The starting design is a 67-residue minibinder that lays a three-stranded sheet against a bacterial amino acid-binding protein, with its helices away from the interface.

Target sequence: MSKYKVERVDVWVSGLRDRSGALAKAFATLSDAGADLEFVIARRTPTLPGGGVVFFTPIVGEQQETAARALGADVVDSVQTLRVEGENAAGQGAKVAGALAAAEINMHGFSAAVIGDRFVAYIGFDSEADASKAEAVLAAL

Starting binder sequence: SKTPEELIDEFLDKFPPLSEEDREEARRLMREAIRENGGKYAQLEINGRHYFAVYDPDDDEYYAVEI

Structure prediction before any mutation:
């Protein structure tokens, strides 16, 4: 059995303007629609002044999807994302990233955290083919 | 307030100069977004990079975040 649970996830993206409470309003809207977000990254972008971005997942079902789209969010279509979860131990990031490098698979992005004894990573790929190959590689670890 | 075409052209002017072909493709995608979602957002590829363009009603402009 693999040491990792690997699954495909849709990541949603929205823009944030540099205005007080924009993120809090977005969270409240999604929560009111029943969303229970497991992964969120919000950050400023240096590309354009006053701009920020939030990535978030999961959004489950029509009610949550409608709320997200009303906020001006959509599923990222240019990046295919895997959620990788396993028991935390020193070196988990190196093991996962190293396996992908050995398979010559480039990552679009890598985000990880530890909660309790669990390691969780969200890994983006530039194509469906890369994501599929990565999924097979990681499932065999 | 600004017309949709003015908003789109002002947005595209924020990027390094685009070829005429790339600029027309970006216009096409933003016009499609107007029809499909009221022009709230569009996912674009400009010079090999991917962007999420977002309409800000408070400033009456589009801005982009790189994906």
């Amino acid at each position: 059995m693999s040491k990792y649970k690997v699954e495909r996830v849709d990541v949603w993206v929205s823009g944030l303007r540099d205005r007080s409470g924009a993120l809090a309003k977005a969270f409240a809207t999604l929560s009111d629609a029943g969303a229970d977000l497991e992964f969120v990254i919000a950050r400023r972008t240096p590309t354009l002044p006053g701009g920020g971005v939030v990535f978030f997942t999961p959004i489950v079902g029509e009610q949550q999807e409608t709320a997200a789209r009303a906020l001006g969010a959509d599923v990222v279509d240019s990046v295919q994302t895997l959620r990788v979860e396993g028991e935390n131990a020193a070196g988990q990031g190196a093991k996962v990233a190293g396996a992908l490098a050995a398979a010559e698979i480039n990552m679009h992005g890598f985000s990880a955290a530890v909660i309790g004894d669990r390691f969780v990573a969200y890994i983006g790929f530039d194509s469906e083919a890369d994501a599929s190959k990565a999924e097979a590689v990681l499932a065999a670890l | 307030s600004k017309t949709p075409e003015e908003l789109i052209d002002e947005f595209l002017d924020k990027f390094p100069p685009l070829s005429e072909e790339d600029r027309e493709e970006a216009r096409r995608l933003m016009r499609e977004a107007i029809r499909e979602n009221g022009g709230k957002y569009a996912q674009l590829e400009i010079n090999g990079r991917h962007y999420f363009a977002v309409y800000d009603p408070d400033d009456d402009e589009y801005y982009a975040v790189e994906i």

On the binder's first strand, Y41 rests on target G72 and D74, and Q43 hydrogen-bonds to the backbone of target V75 and D77. On the second, H50 meets target S78, and F52 covers target V13, S14 and G72 to D74. The third sets Y63 against target G15 and R17, and V65 against target T45 and V53, followed by I67 on target F55 and V76. The acidic D56, D58, D59 and E61 form salt bridges around target R17 and R19.

All structures here are predicted, and every effect on binding is a computational judgment, not a measurement. Each variant is built from and compared with the reference, the best design so far. Residues belong to the binder unless marked as the target's.

## Variant 1: E66R and I67V

E66, on the third strand, grazes target R43 and T47, while the terminal I67 lies on target F55 and V76. The computed call on E66R with I67V is unfavorable, and the reference stays. No reliable bound position emerges. An arginine near target R43 may be repelled, though the shorter valine could also contribute.

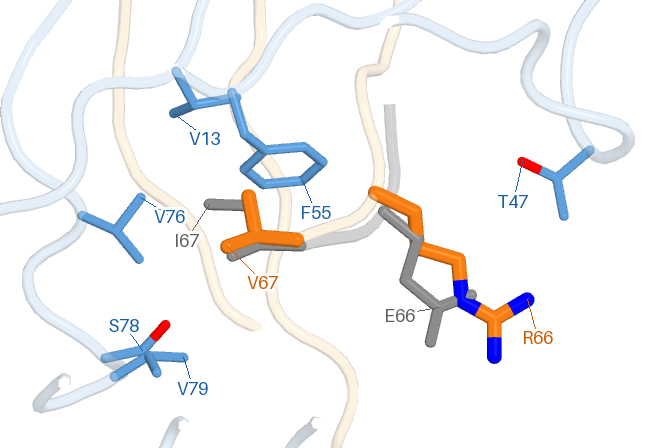
I67V and E66R near target T47, F55 and V76, with old side chains gray, new ones orange and target residues blue. In every panel, a dashed line is a polar contact in that particular model; the text counts only contacts that most of the models share.

## Variant 2: D58S and I67V

D58S replaces a loop acid paired with target R19, and I67V again shortens the residue on target F55 and V76. The predicted verdict is an equivalent binder, so neither is kept. S58 makes no lasting contact and V67 holds only target V76. E61 loses its salt bridge, while A64 gains a backbone hydrogen bond to target T47. Neighboring acids may cover for D58, and E66R now looks the likelier problem in variant 1.

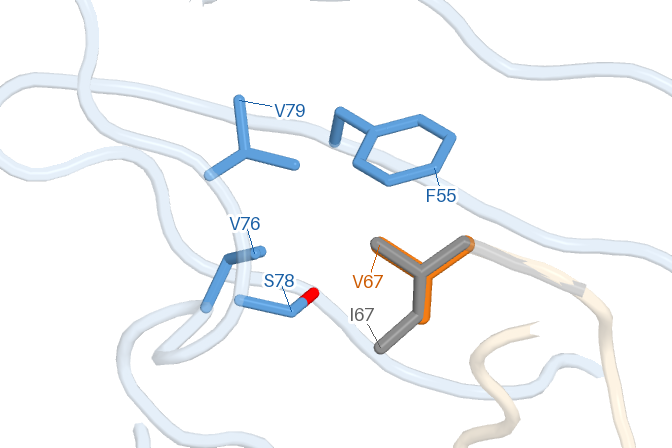
I67V beside target F55, V76 and S78.

## Variant 3: V54T and Y63W

V54, on the second strand, only brushes target G15, and Y63 lies on target G15 and R17. Together, V54T and Y63W boost predicted affinity, and both enter the reference. T54 remains marginal, while W63 adds target L16. A broad ring plausibly suits the flat surface over a glycine, but the swaps share the credit.

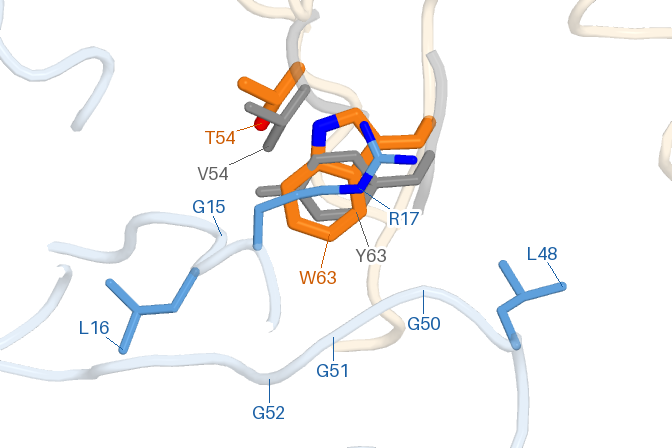
Y63W and V54T by target G15, L16 and R17.

## Variant 4: Y51H and E61D

Y51, on the second strand, has no regular target partner, whereas E61 pairs with target R17. With Y51H and E61D installed, the binder is expected to be inferior, and both are dropped. H51 also stays out of contact, D61 hardly reaches target R17, and F52 leaves target G72. Aspartate may be too short for the salt bridge, though H51 could disturb the sheet.

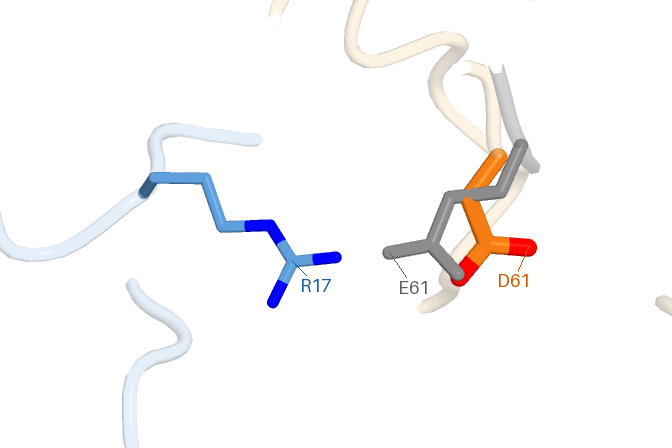
E61D next to target R17.

## Variant 5: D9E and I46L

Neither D9, in the first helix, nor I46, on the first strand, consistently touches the target. Modeling suggests that the binder gains affinity upon D9E and I46L, and both are kept. The new residues make no steady contact either, and F52 loses packing on target G72 and D74. The contacts do not explain this gain.

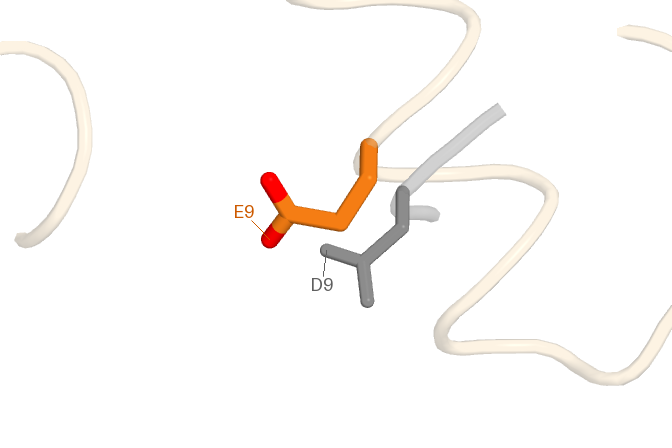
D9E, with no target residue near enough to draw.

## Variant 6: T54V and E61K

T54V restores valine at the position skimming target G15, and E61K reverses the charge paired with target R17. Predicted affinity seems lower than the reference's, so neither stays. K61 finds no stable partner, and W63 trades target L16 and G51 for target L48. Lysine is probably a poor neighbor for arginine, although losing T54 may also matter.

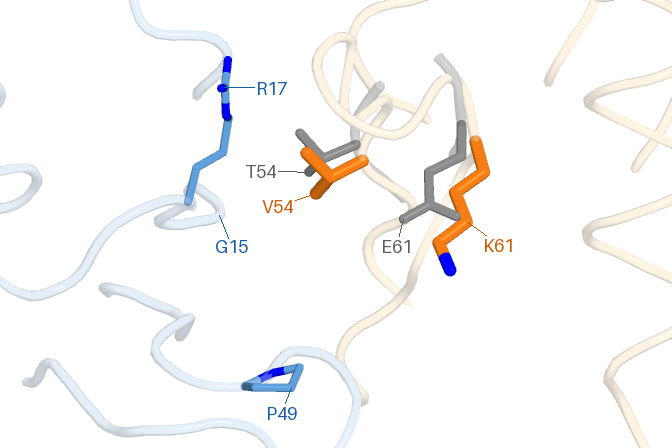
E61K and T54V near target G15, R17 and P49.

## Variant 7: F52Y and I67F

F52 sits on target V13, S14 and A73, and I67 on target F55. The computed call on F52Y with I67F is strongly unfavorable, and the pair is discarded. Yet contacts grow: Y52 hydrogen-bonds to the backbone of target G72, while F67 adds target V76 and a backbone hydrogen bond to target H108. These gains leave the result unexplained, unless the larger side chains fit only with strain.

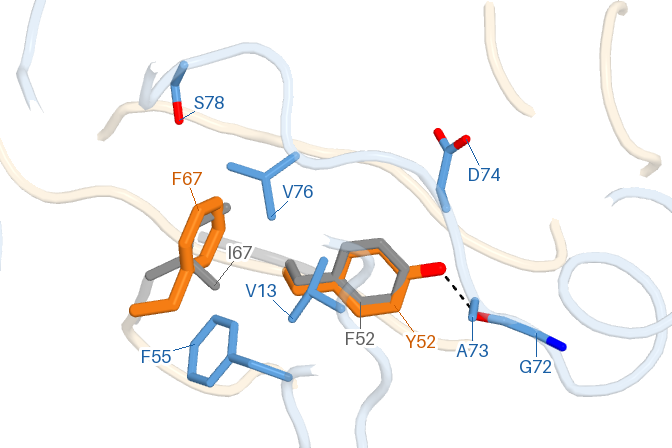
F52Y and I67F among target V13, F55, G72 and V76.

## Variant 8: H50N and I67V

H50, on the second strand, touches target S78, and I67 touches target F55. For H50N with I67V, the predicted verdict is an equivalent binder, leaving the reference unchanged. N50 retains target S78, while V67 meets target F55 and V76 and bonds through its backbone to target H108. Both positions appear to tolerate a smaller residue of similar character.

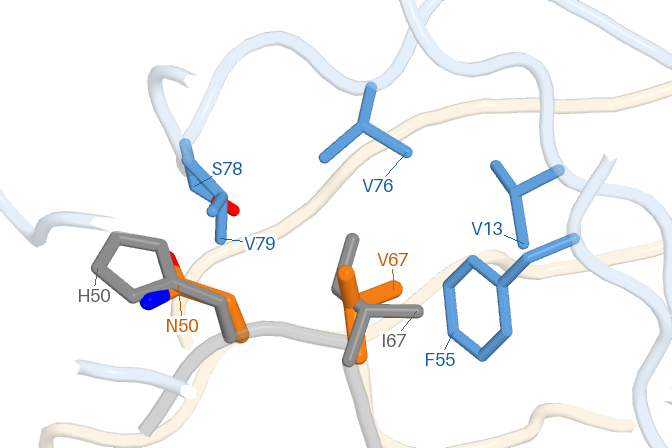
I67V and H50N near target F55, V76 and S78.

## Variant 9: W63Y

W63 spans target G15, L16, R17 and G51. On its own, W63Y leaves predicted affinity about the same, and tryptophan stays. Y63 covers less surface but hydrogen-bonds to the backbone of target G15 and L16, which may compensate. This cautions against crediting tryptophan alone for variant 3.

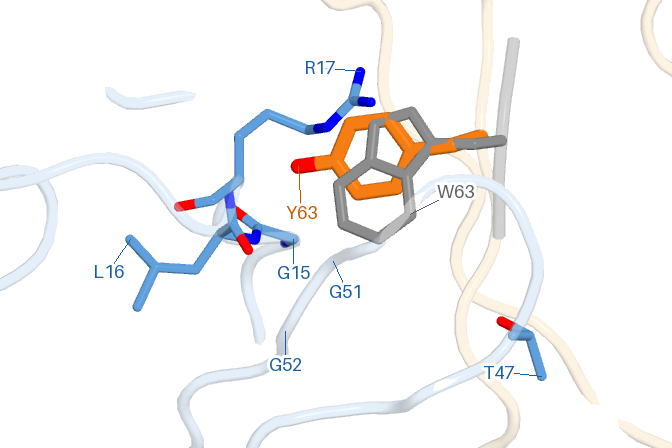
W63Y against target G15, L16, R17 and G51.

## Variant 10: Q43Y and V65I

Q43 bonds to the backbone of target V75 and D77, and V65 nestles against target T45 and V53. With Q43Y and V65I installed, the binder is expected to be far inferior, and neither is retained. The complex has no dependable predicted arrangement. Tyrosine lacks the amide that lets glutamine pair with exposed backbone, and isoleucine may crowd its site, so either could be responsible.

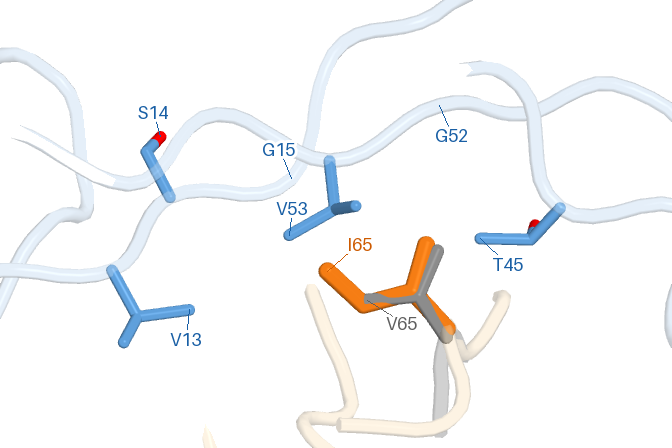
V65I by target T45, G52 and V53.

## Variant 11: E61F

E61, on the third strand, forms a salt bridge with target R17. Modeling suggests that E61F raises affinity, and it joins the reference. The bridge is gone, but F61 packs against target L48, while Q43 and F52 both pick up target D74. Covering a leucine is probably worth more than an exposed ion pair. Aspartate and lysine gave up the bridge without offering such a nonpolar face.

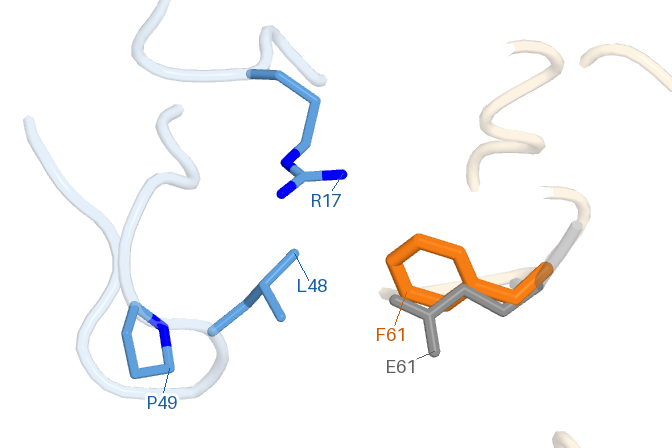
E61F near target R17, L48 and P49.

## Variant 12: Q43Y and F52I

Q43 hydrogen-bonds to target D74 and the backbone of target V75 and D77, while F52 covers target V13, S14, A73 and D74. With Q43Y and F52I, predicted affinity appears far lower, so the reference stands. Again no trustworthy placement is found. The recurrence casts suspicion on Q43Y, although removing the ring at 52 could also be costly.

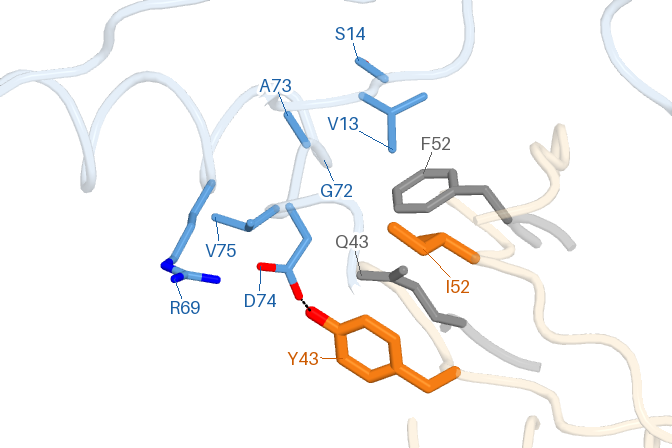
F52I and Q43Y around target V13, A73, D74 and V75.

## Variant 13: F52Y and E66Q

F52 lies on target V13, S14, A73 and D74, whereas E66 has no steady partner here. The computed call on F52Y with E66Q is strongly unfavorable, and both are set aside. Y52 keeps the packing and again bonds to the backbone of target G72, while Q66 only grazes target R43. Both F52Y variants fall sharply, suggesting that the hydroxyl costs more to accommodate than its bond repays.

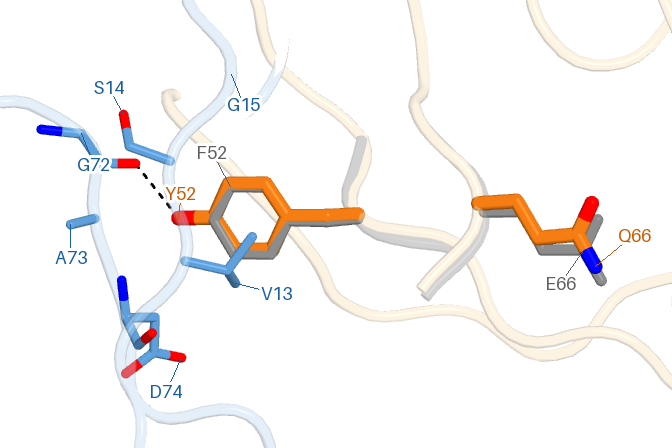
F52Y and E66Q, with target V13, S14, G72 and D74.

## Variant 14: Y41L and Q43Y

Y41 rests on target G72 and D74, beside Q43 and its bonds to target D74, V75 and D77. For Y41L with Q43Y, the predicted verdict is a severely impaired binder, which is not adopted. Its position on the target is uncertain, as in every Q43Y variant. Losing glutamine is the simplest explanation, so little can be learned about leucine at 41.

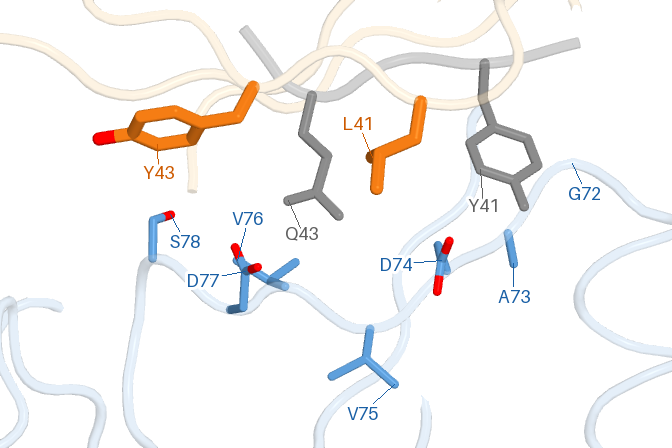
Q43Y and Y41L along target G72 to S78.

## Variant 15: Y41R and W63Y

Y41 covers target G72 and D74, and W63 covers target G15 to R17, L48 and G51. Y41R with W63Y sharply reduces predicted affinity, and the reference holds. R41 gains backbone bonds and a salt bridge to target D74, but sits close to the like-charged target R69. K40 loses its bond to the backbone of target A70, Q43 releases target D74, and Y63 keeps only target G15 and R17. Since W63Y was neutral on an earlier reference, arginine is the likelier cause.

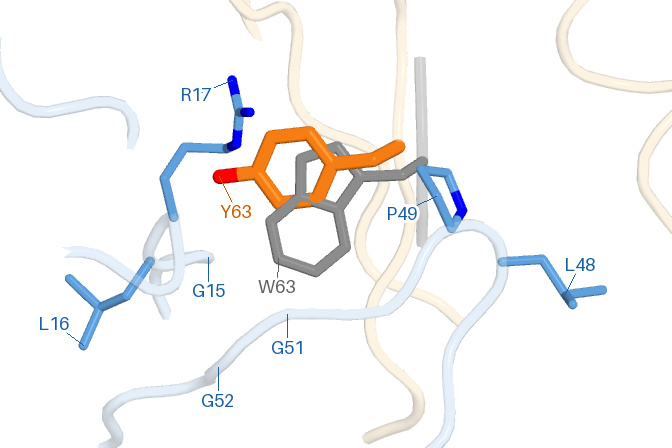
W63Y near target G15, R17, L48 and G51.

## Variant 16: E32K and I34V

E32 and I34 lie in the second helix, without regular target contact. With E32K and I34V installed, the binder is expected to be superior, and it becomes the reference. Neither new residue engages the target, so the contacts offer no explanation. An effect on the binder's own fold or charge is possible.

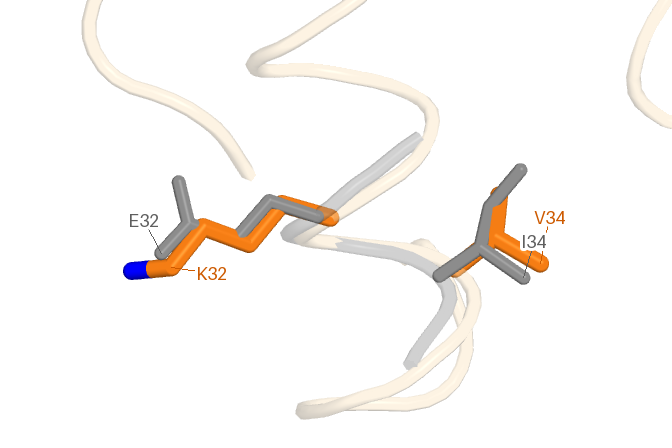
E32K and I34V, with no target residue close enough to show.

## Variant 17: D56S and V65A

D56 pairs with target R17 and R19, and V65 packs against target T45 and V53. Modeling suggests that the binder loses affinity upon D56S and V65A, so both are dropped. S56 just brushes target R17, and A65 keeps only target V53. Lost charge pairing and thinner packing could each contribute, despite new backbone bonds from E66 and I67 to target R43 and H108, respectively.

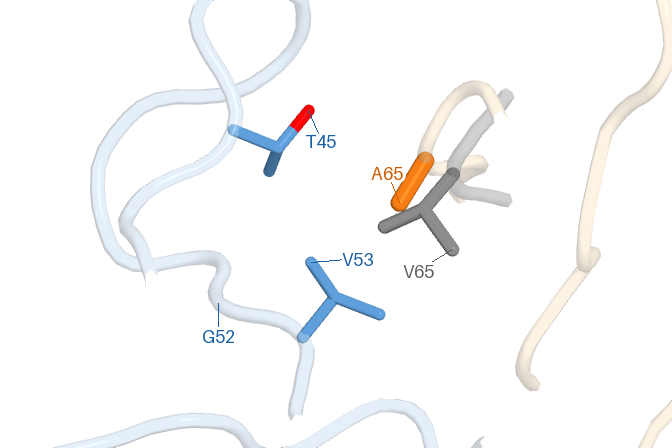
V65A beside target T45, G52 and V53.

## Variant 18: F52I and W63F

F52 spans target V13, S14, A73 and D74, and W63 spans target G15 to R17, L48 and G51. With F52I and W63F, predicted affinity seems far lower, and neither is kept. I52 touches only target V13, while F63 retains all but target G51. V65 and I67 also lose packing. The greater loss of contact at 52 suggests that a branched chain cannot replace the flat ring.

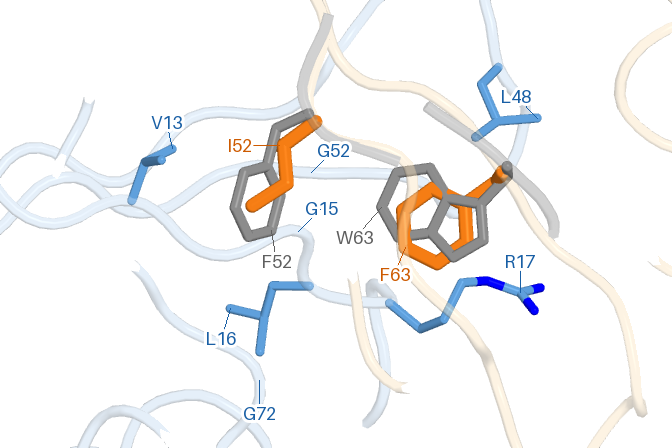
W63F and F52I near target V13, G15, R17 and L48.

## Variant 19: Q43F and T54V

Q43 bonds to target D74 and the backbone of target V75 and D77, while T54 skims target G15. The computed call on Q43F with T54V is strongly unfavorable, and the reference is unchanged. F43 packs on target V13, D74 and V76 but cannot make those bonds, and V54 settles on target G15. As with Q43Y, an aromatic ring seems a poor substitute for the amide, though T54V may share responsibility.

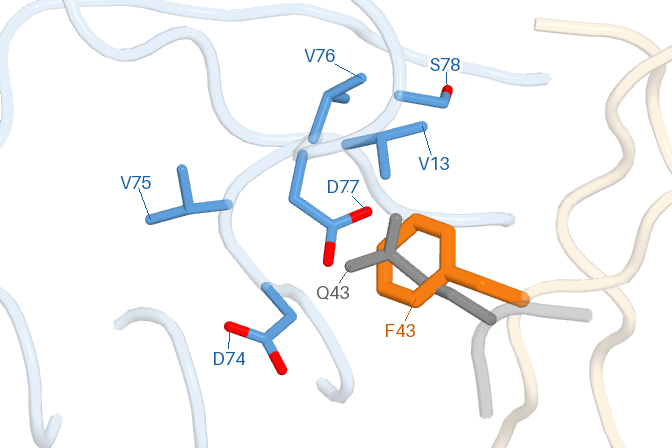
Q43F by target V13, D74, V75 and V76.

## What the predictions favor

The best design is variant 16, carrying D9E, E32K, I34V, I46L, V54T, E61F and Y63W. It is predicted to bind far better than the start, with a confidently modeled interface.

Final binder sequence: SKTPEELIEEFLDKFPPLSEEDREEARRLMRKAVRENGGKYAQLELNGRHYFATYDPDDDFYWAVEI

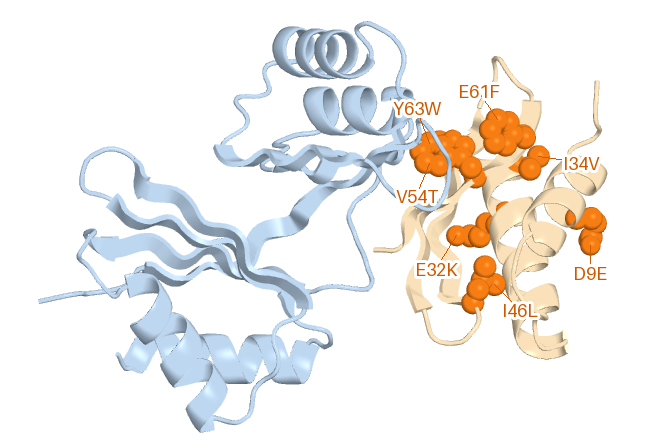
The final complex, with the target pale blue, the binder pale orange and side chains changed from the start as orange spheres.

The predictions favor glutamine at 43, bonding to the backbone of target V75 and D77, and phenylalanine at 52, lying across target V13, S14, A73 and D74. Every variant altering either falls sharply, although each includes a second swap. Tyrosine at 41 is preferred beside them.

Across the sheet, phenylalanine at 61 against target L48 is the only gain traced to a single swap. Position 63 suits tryptophan or tyrosine over target G15 and R17. Acids remain useful around target R17 and R19, with D56 apparently harder to spare than D58. Valine at 65 fits target T45 and V53, while 67 accepts isoleucine or valine near target F55 and V76.

The modeled results argue against aromatic rings at 43, tyrosine or isoleucine at 52, and positive charges at 41, 61 or 66, close to the target's arginines. They favor side chains that match the local shape and charge over those that merely add contacts.